# Recognition of a Kordia DUF4359 protein by an antibody Fv

A surface that mixes aromatic and aliphatic side chains with positive charges sets a binder two tasks: it must cover the nonpolar groups, and it must find partners for the polar groups it takes out of water. Here that surface spans helices, strands and a loop of a DUF4359 domain-containing protein from Kordia.

Target sequence: MRLILITIISLITFSVSAQSKDEIIKELESVLKKHCISTQLKNAEIYYNTEEKIFDFGTRYNLRTTKLTYEFAGTAQEPIHMLQFVRDEKPNSSTSFFFDTKKSVYRVLDLIYLLKKLE

Starting Fv: VH: EVQLVESGGGLVKPGGSLRLSCAASGFNINKNEMHWVRQAPGKGLEWVSSIDEIGDNTYYADSVKGRFTISRDNSGNSLFLQMNSLRVEDTAVYYCAREKMKIDDGGPEETLDNWGQGTLVTVSS VL: QSVLTQTPSASGTPGQRVTISCSGSRSNIGDNNVYWFQQFPGAAPQLLIYRNDLRPSGVPARFSGSKSDTSASLAISGLRSEDEAHYYCAAWDSSLDTWVFGGGTKVTVL

Predicted starting complex, target first:
Amino acid sequence: MRLILITIISLITFSVSAQSKDEIIKELESVLKKHCISTQLKNAEIYYNTEEKIFDFGTRYNLRTTKLTYEFAGTAQEPIHMLQFVRDEKPNSSTSFFFDTKKSVYRVLDLIYLLKKLE
Amino acid sequence: EVQLVESGGGLVKPGGSLRLSCAASGFNINKNEMHWVRQAPGKGLEWVSSIDEIGDNTYYADSVKGRFTISRDNSGNSLFLQMNSLRVEDTAVYYCAREKMKIDDGGPEETLDNWGQGTLVTVSS
Amino acid sequence: QSVLTQTPSASGTPGQRVTISCSGSRSNIGDNNVYWFQQFPGAAPQLLIYRNDLRPSGVPARFSGSKSDTSASLAISGLRSEDEAHYYCAAWDSSLDTWVFGGGTKVTVL
Repeated sequence: MRLILITIISLITFSVSAQSKDEIIKELESVLKKHCISTQLKNAEIYYNTEEKIFDFGTRYNLRTTKLTYEFAGTAQEPIHMLQFVRDEKPNSSTSFFFDTKKSVYRVLDLIYLLKKLE
Repeated sequence: EVQLVESGGGLVKPGGSLRLSCAASGFNINKNEMHWVRQAPGKGLEWVSSIDEIGDNTYYADSVKGRFTISRDNSGNSLFLQMNSLRVEDTAVYYCAREKMKIDDGGPEETLDNWGQGTLVTVSS
Repeated sequence: QSVLTQTPSASGTPGQRVTISCSGSRSNIGDNNVYWFQQFPGAAPQLLIYRNDLRPSGVPARFSGSKSDTSASLAISGLRSEDEAHYYCAAWDSSLDTWVFGGGTKVTVL
């Protein structure tokens, strides 16, 4: 499990020189569609402003001032992996994504990391 | 506040058994992968065993495979280590530790962010 | 016997810089991130450095980590008497599929 997650992250960060913003966003939307359990967020259209680091899926988050947190929120019969966007200045103003696998959370986080590296 | 408290250590003869317990407070243990790590007197740390959030996957160091069993009771917010066929080289302070995914500018990373105070197991004739 | 090899001891006077080394292999330090733990006598280890060189909240900036090839270093600048402790490196080992630790370095403040 940890080996697979580390390998996937390493392969993404080292494989091809920078993916374009559009390629990263397309993959993000694909992971949401396949693995996000939340009906409205599953089909979100994603926009990213590289200069201001604004991540927008219908709700806008400044990635410089947003904390991302992970928590297992399910059971053996219904595994639920929660990824939460929490604003530093408004901690009760948050968005939770629910995924069916921990691997998909790692994939989303890796893609967000690649977006943050764009200039 | 997050706390982990180990118990069940003691003196046992080679070939004996002990069951260690780790009581968690300040968080729900079912949210985290949990670990046992041991430290022989005057020596370094050695990873012993891990268990996932629901108990479906367990992992063991080669030195303890077949002799030790990790388990969890999520309703009782507790982690356990059943130690059988104990050997002198199993003498150590045993720590339970919480694994948490830390997310920062470098991406996600698993860390052992909280440890208990440890419980001493002495295996001696 | 630890999988990662650390210098067994280091010492300095208050204000000096002390460096601790940790040597591993490609399957651990080479391919994976390095962690450092601080352990005071009679206490549990505490996370000091993660992801090679990052400090958790509350860890002073005088602690710094680095990694090159299959080796890692922890540096303590501005050494203080409260830094007297054991320091352990750790990493995931992709060949063994387990966490591996160093044998520890005792830092003594003279």

All structures and binding outcomes here are computed predictions, not measurements. Binder residues carry HC (heavy chain) or LC (light chain), and unprefixed residues belong to the target. Numbering is sequential along each chain. Each step mutates the incumbent, the best design so far.

1. In terms of binding the target, HC p.Asn30Thr, p.Lys31Gly, p.Asn57Asp and p.Ile103Ser presumably make the binder inferior to the incumbent. HC Lys31 starts with a salt bridge to Glu71, and HC Ile103 lies against Leu68, Thr69 and Leu109. Glycine removes the charge and serine the nonpolar bulk, so either could be responsible, but the variant has no reliable pose to inspect.

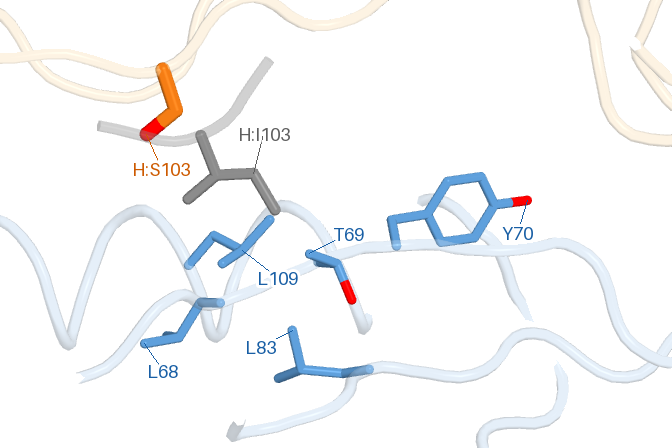
HC p.Ile103Ser near Leu68, Thr69 and Leu109, with the old side chain gray, the new one orange and target residues blue. Dashes in these pictures mark polar contacts in a single prediction; the text counts only contacts that most of the models share.

2. The prediction is that HC p.Ile54Asp and p.Gly55His greatly strengthen binding. HC Ile54 rests on Phe72 and Ala76, whereas the aspartate meets Pro79 and His81, hydrogen-bonding to the latter. HC His55 also covers Pro79 and forms a backbone-to-backbone hydrogen bond with Ala76, where glycine has no lasting contact. Directional bonds plausibly fix this loop better than nonpolar contact alone. Both mutations are kept.

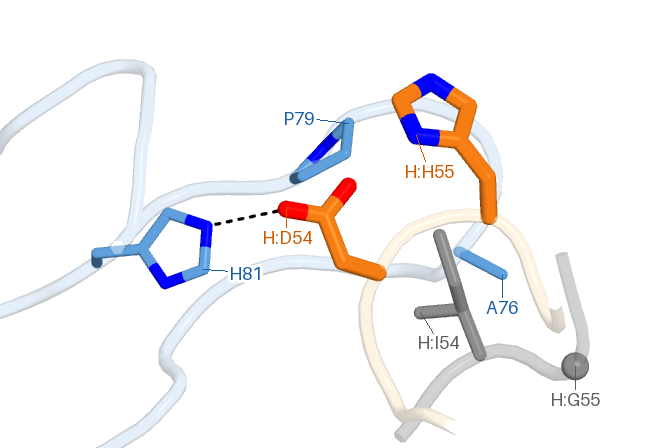
HC p.Ile54Asp and p.Gly55His beside Ala76, Pro79 and His81, with the old binder laid onto the new pose.

3. The computed verdict on HC p.Glu53Pro, p.Glu99Gln, p.Asp105Glu and p.Gly106Leu is a probable gain in affinity. HC Pro53 stays on Phe72 but gives up a salt bridge to Lys102, and HC Glu105 only grazes Lys116, the aspartate's former partner. HC Gln99 and HC Leu106 add no firm contact. Proline may stiffen its loop, but the contacts do not explain the gain. All four are kept.

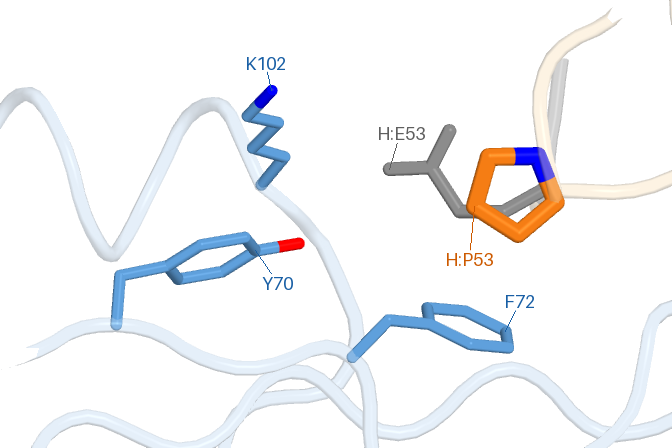
HC p.Glu53Pro beside Tyr70, Phe72 and Lys102.

4. Per the model, binding after HC p.Lys31Ile and p.Thr111Val with LC p.Asn33Val and p.Pro56Ile moves upward. HC Lys31 by now touches only Phe72, while the branched isoleucine covers Glu71 as well. The other mutated sites make no stable target contact, so better packing is a plausible, though unisolated, cause. All four pass into the incumbent.

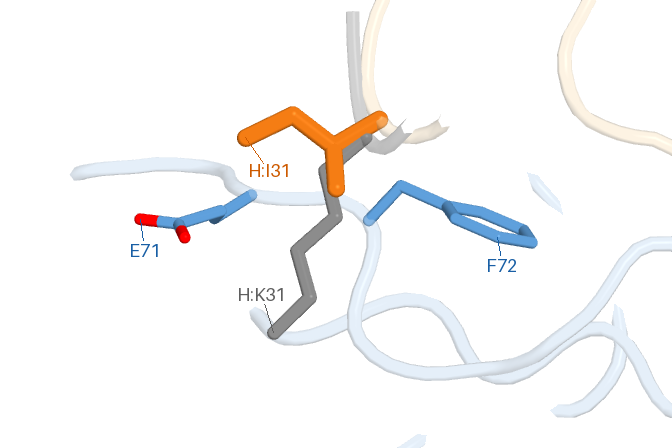
HC p.Lys31Ile beside Glu71 and Phe72.

5. HC p.Glu105Ile, p.Pro108Ile and p.Glu110Met with LC p.Trp99Met seem to diminish predicted affinity sharply. In the current incumbent, HC Glu105 pairs with Lys116, while HC Glu110 pairs with Lys102 and hydrogen-bonds to Tyr106. HC Pro108 lies on Tyr106 and Leu109, and LC Trp99 on Leu3. The variant cannot be placed with confidence, but nonpolar replacements cannot supply those salt bridges.

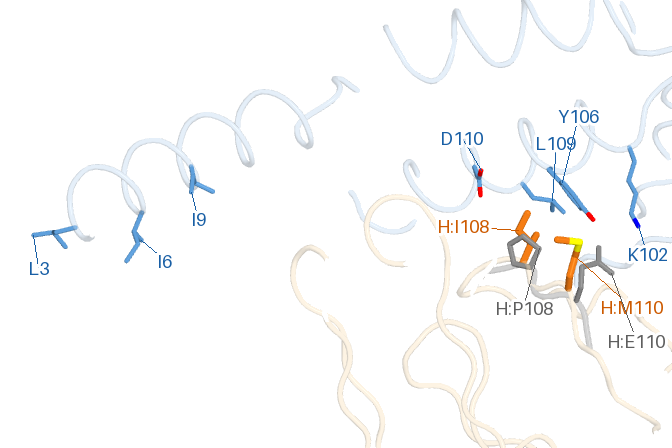
HC p.Pro108Ile and p.Glu110Met among Leu3, Lys102, Tyr106 and Leu109.

6. Versus the incumbent, the variant with HC p.Asp54Glu, p.His55Lys, p.Gln99Glu and p.Glu110Asp is predicted to be much the weaker binder. The polar bonds to His81, Ala76, Lys102 and Tyr106 survive. However, HC Lys55 leaves Pro79, the pose shifts, and HC Glu33 loses its salt bridge to Arg2. Shape and reach may therefore matter even where the acids are conserved.

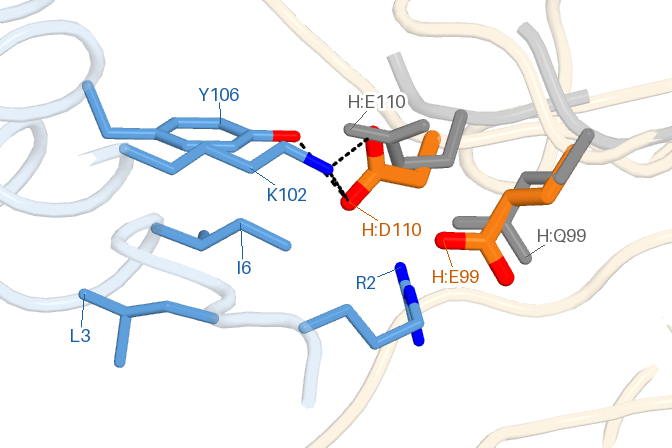
HC p.Glu110Asp and p.Gln99Glu near Arg2, Leu3, Lys102 and Tyr106.

7. In modelled binding, HC p.His55Ile, p.Tyr59Phe and p.Gly107Phe with LC p.Asp31Asn make the binder far inferior. No trustworthy pose emerges. Of the original residues, only HC His55 engages firmly, at Ala76 and Pro79. A β-branched replacement might distort its backbone bond, although phenylalanine might equally strain a turn that suits HC Gly107.

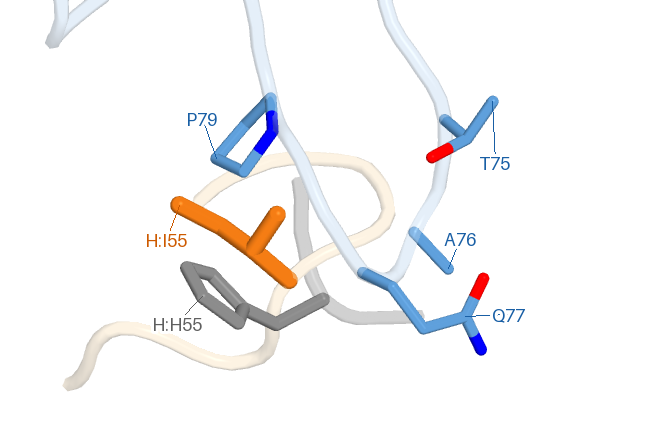
HC p.His55Ile beside Ala76, Gln77 and Pro79.

8. The expectation is that HC p.Asp52Asn, p.Pro53Asn and p.Leu106Gln with LC p.Asn32His weaken binding. HC Asn53 still meets Phe72, but neighboring HC Asp54 lets go of Pro79 and His81, as might happen if proline sets the loop's shape. LC His32 also forfeits the asparagine's hydrogen bond to Thr7.

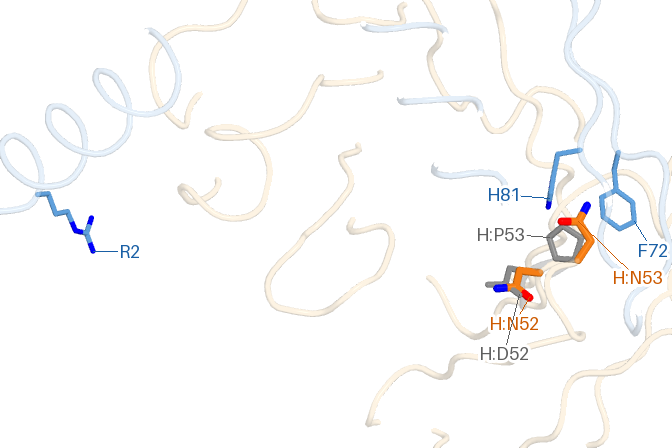
HC p.Pro53Asn and p.Asp52Asn near Arg2, Phe72 and His81.

9. For HC p.Glu33Asp, p.Asp54Pro and p.Glu110Arg with LC p.Trp92Ile, the forecast is a large loss in affinity. The original residues hold Arg2, His81, Lys102 and Leu3, respectively. Without a dependable pose the causes are conjectural, but proline lacks a side-chain partner for His81, and arginine would bring like charge toward Lys102.

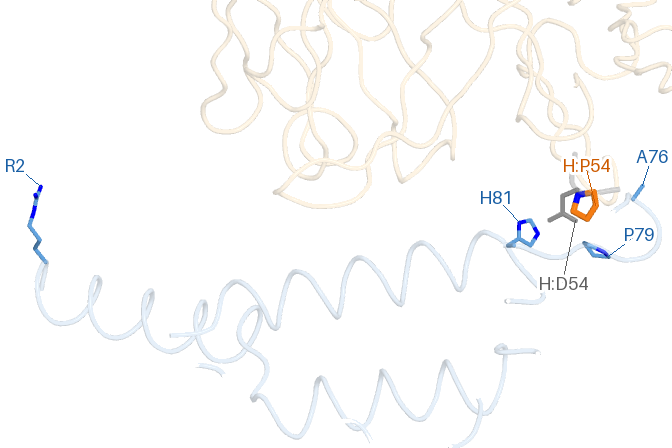
HC p.Asp54Pro near Ala76, Pro79 and His81.

10. Computed binding after HC p.Leu106Gly and p.Gly107Lys with LC p.Asp31Asn and p.Asn32Asp moves downward. HC Lys107 settles on Tyr113, which glycine only brushes, but in the shifted pose HC Ile103 and HC Asp104 lose that tyrosine. The bonds from LC Asn32 to Thr7 and HC Glu33 to Arg2 also disappear. The new contact apparently cannot repay these losses.

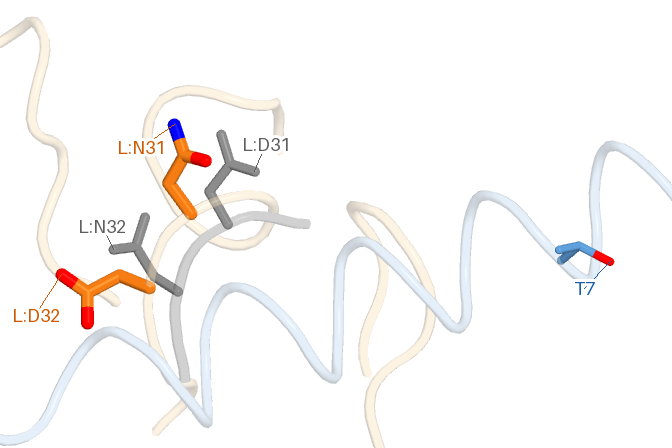
LC p.Asn32Asp and p.Asp31Asn near Thr7.

11. HC p.Pro53Glu, p.His55Lys, p.Glu110Thr and p.Val111Ile appear to diminish modelled affinity greatly. HC Thr110 keeps the hydrogen bond to Tyr106 but reaches neither Leu3 nor Lys102, HC Lys55 comes off Pro79, and the pose shifts. HC Glu53 now pairs with Lys102, which suggests that an acid supplied from elsewhere is insufficient compensation.

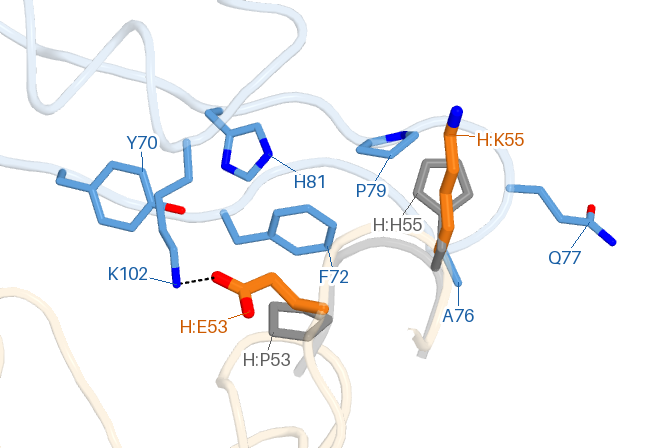
HC p.Pro53Glu and p.His55Lys among Phe72, Ala76, Pro79 and Lys102.

12. Against the incumbent, the variant with HC p.Asn30Val, p.Ile103Tyr, p.Asp104Trp and p.Leu106Asn is expected to bind far more weakly. HC Ile103 sits among Leu68, Thr69, Leu109 and Tyr113, but tyrosine finds no stable contact. HC Trp104 takes over much of that patch in a shifted pose, without the aspartate's backbone hydrogen bond to Tyr113. The patch seems to prefer a compact aliphatic group.

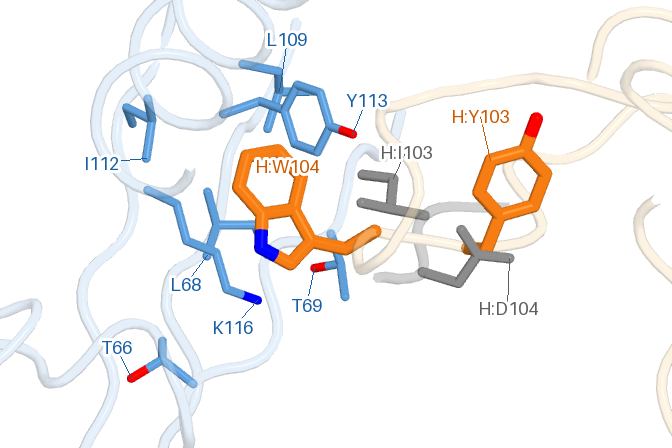
HC p.Ile103Tyr and p.Asp104Trp near Leu68, Leu109, Ile112 and Tyr113.

13. For predicted binding, HC p.Ile31Lys and p.Lys102Leu leave the design inferior to the incumbent. HC Lys31 retains Phe72 and trades packing against Glu71 for a hydrogen bond to the Gly74 backbone. HC position 102 has no stable contact either way, yet its neighbors HC Ile103 and HC Asp104 lose Tyr113. Either mutation could be responsible.

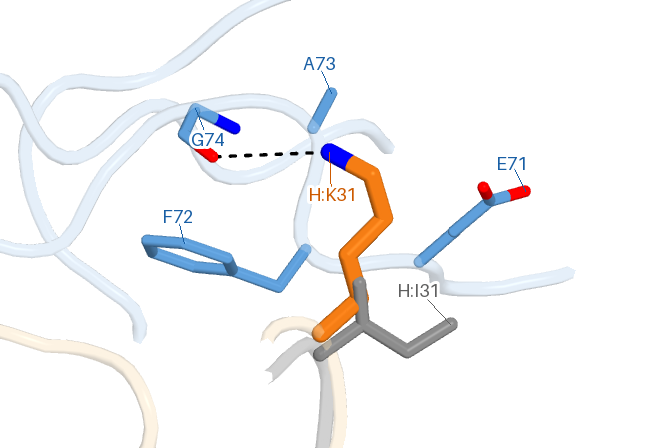
HC p.Ile31Lys beside Glu71, Phe72 and Gly74.

14. The model suggests that HC p.Asp54Glu, p.Tyr59Phe and p.Leu106Val with LC p.Asp31Leu weaken binding. HC Glu54 keeps Pro79 but loses the His81 hydrogen bond, and HC Ile31 leaves Phe72. New packing, including HC Phe59 against Arg2, apparently falls short. Glutamate does bond to His81 in step 6, so its length alone is an incomplete explanation.

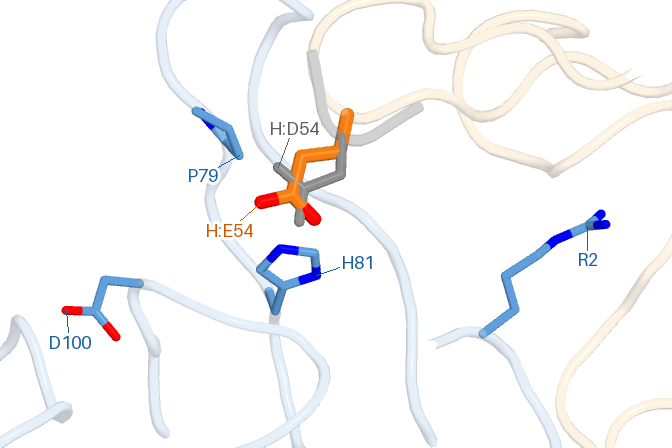
HC p.Asp54Glu near Arg2, Pro79 and His81.

The best design is the incumbent from step 4. It carries the mutations of steps 2, 3 and 4 and is predicted to bind far better than the starting Fv, through a confidently modelled interface.

Final Fv: VH: EVQLVESGGGLVKPGGSLRLSCAASGFNININEMHWVRQAPGKGLEWVSSIDPDHDNTYYADSVKGRFTISRDNSGNSLFLQMNSLRVEDTAVYYCARQKMKIDELGPEEVLDNWGQGTLVTVSS VL: QSVLTQTPSASGTPGQRVTISCSGSRSNIGDNVVYWFQQFPGAAPQLLIYRNDLRISGVPARFSGSKSDTSASLAISGLRSEDEAHYYCAAWDSSLDTWVFGGGTKVTVL

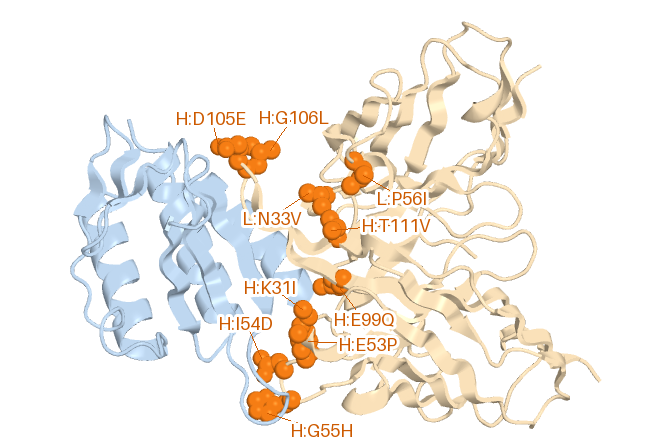
The final complex, with the target pale blue, the binder pale orange and side chains that differ from the start as orange spheres.

The predictions favor compact nonpolar groups on this target's strands and helices: HC Ile31 and HC Pro53 at Phe72, HC Ile103 between Leu68 and Leu109, and HC Met101 and HC Pro108 at Tyr106. LC Trp92 and LC Trp99 supply aromatic cover for Leu3. The favored polar partners are HC Asp54 for His81, HC His55 for the Ala76 backbone and LC Asn32 for Thr7, with glutamates at HC positions 33, 105 and 110 facing Arg2, Lys116 and Lys102.

The predictions disfavor variants that shorten, neutralize or reverse the acid at HC Glu110, replace HC Asp54 or HC His55, or put serine or tyrosine in place of HC Ile103. Because every step combines mutations, each single-position preference remains an inference.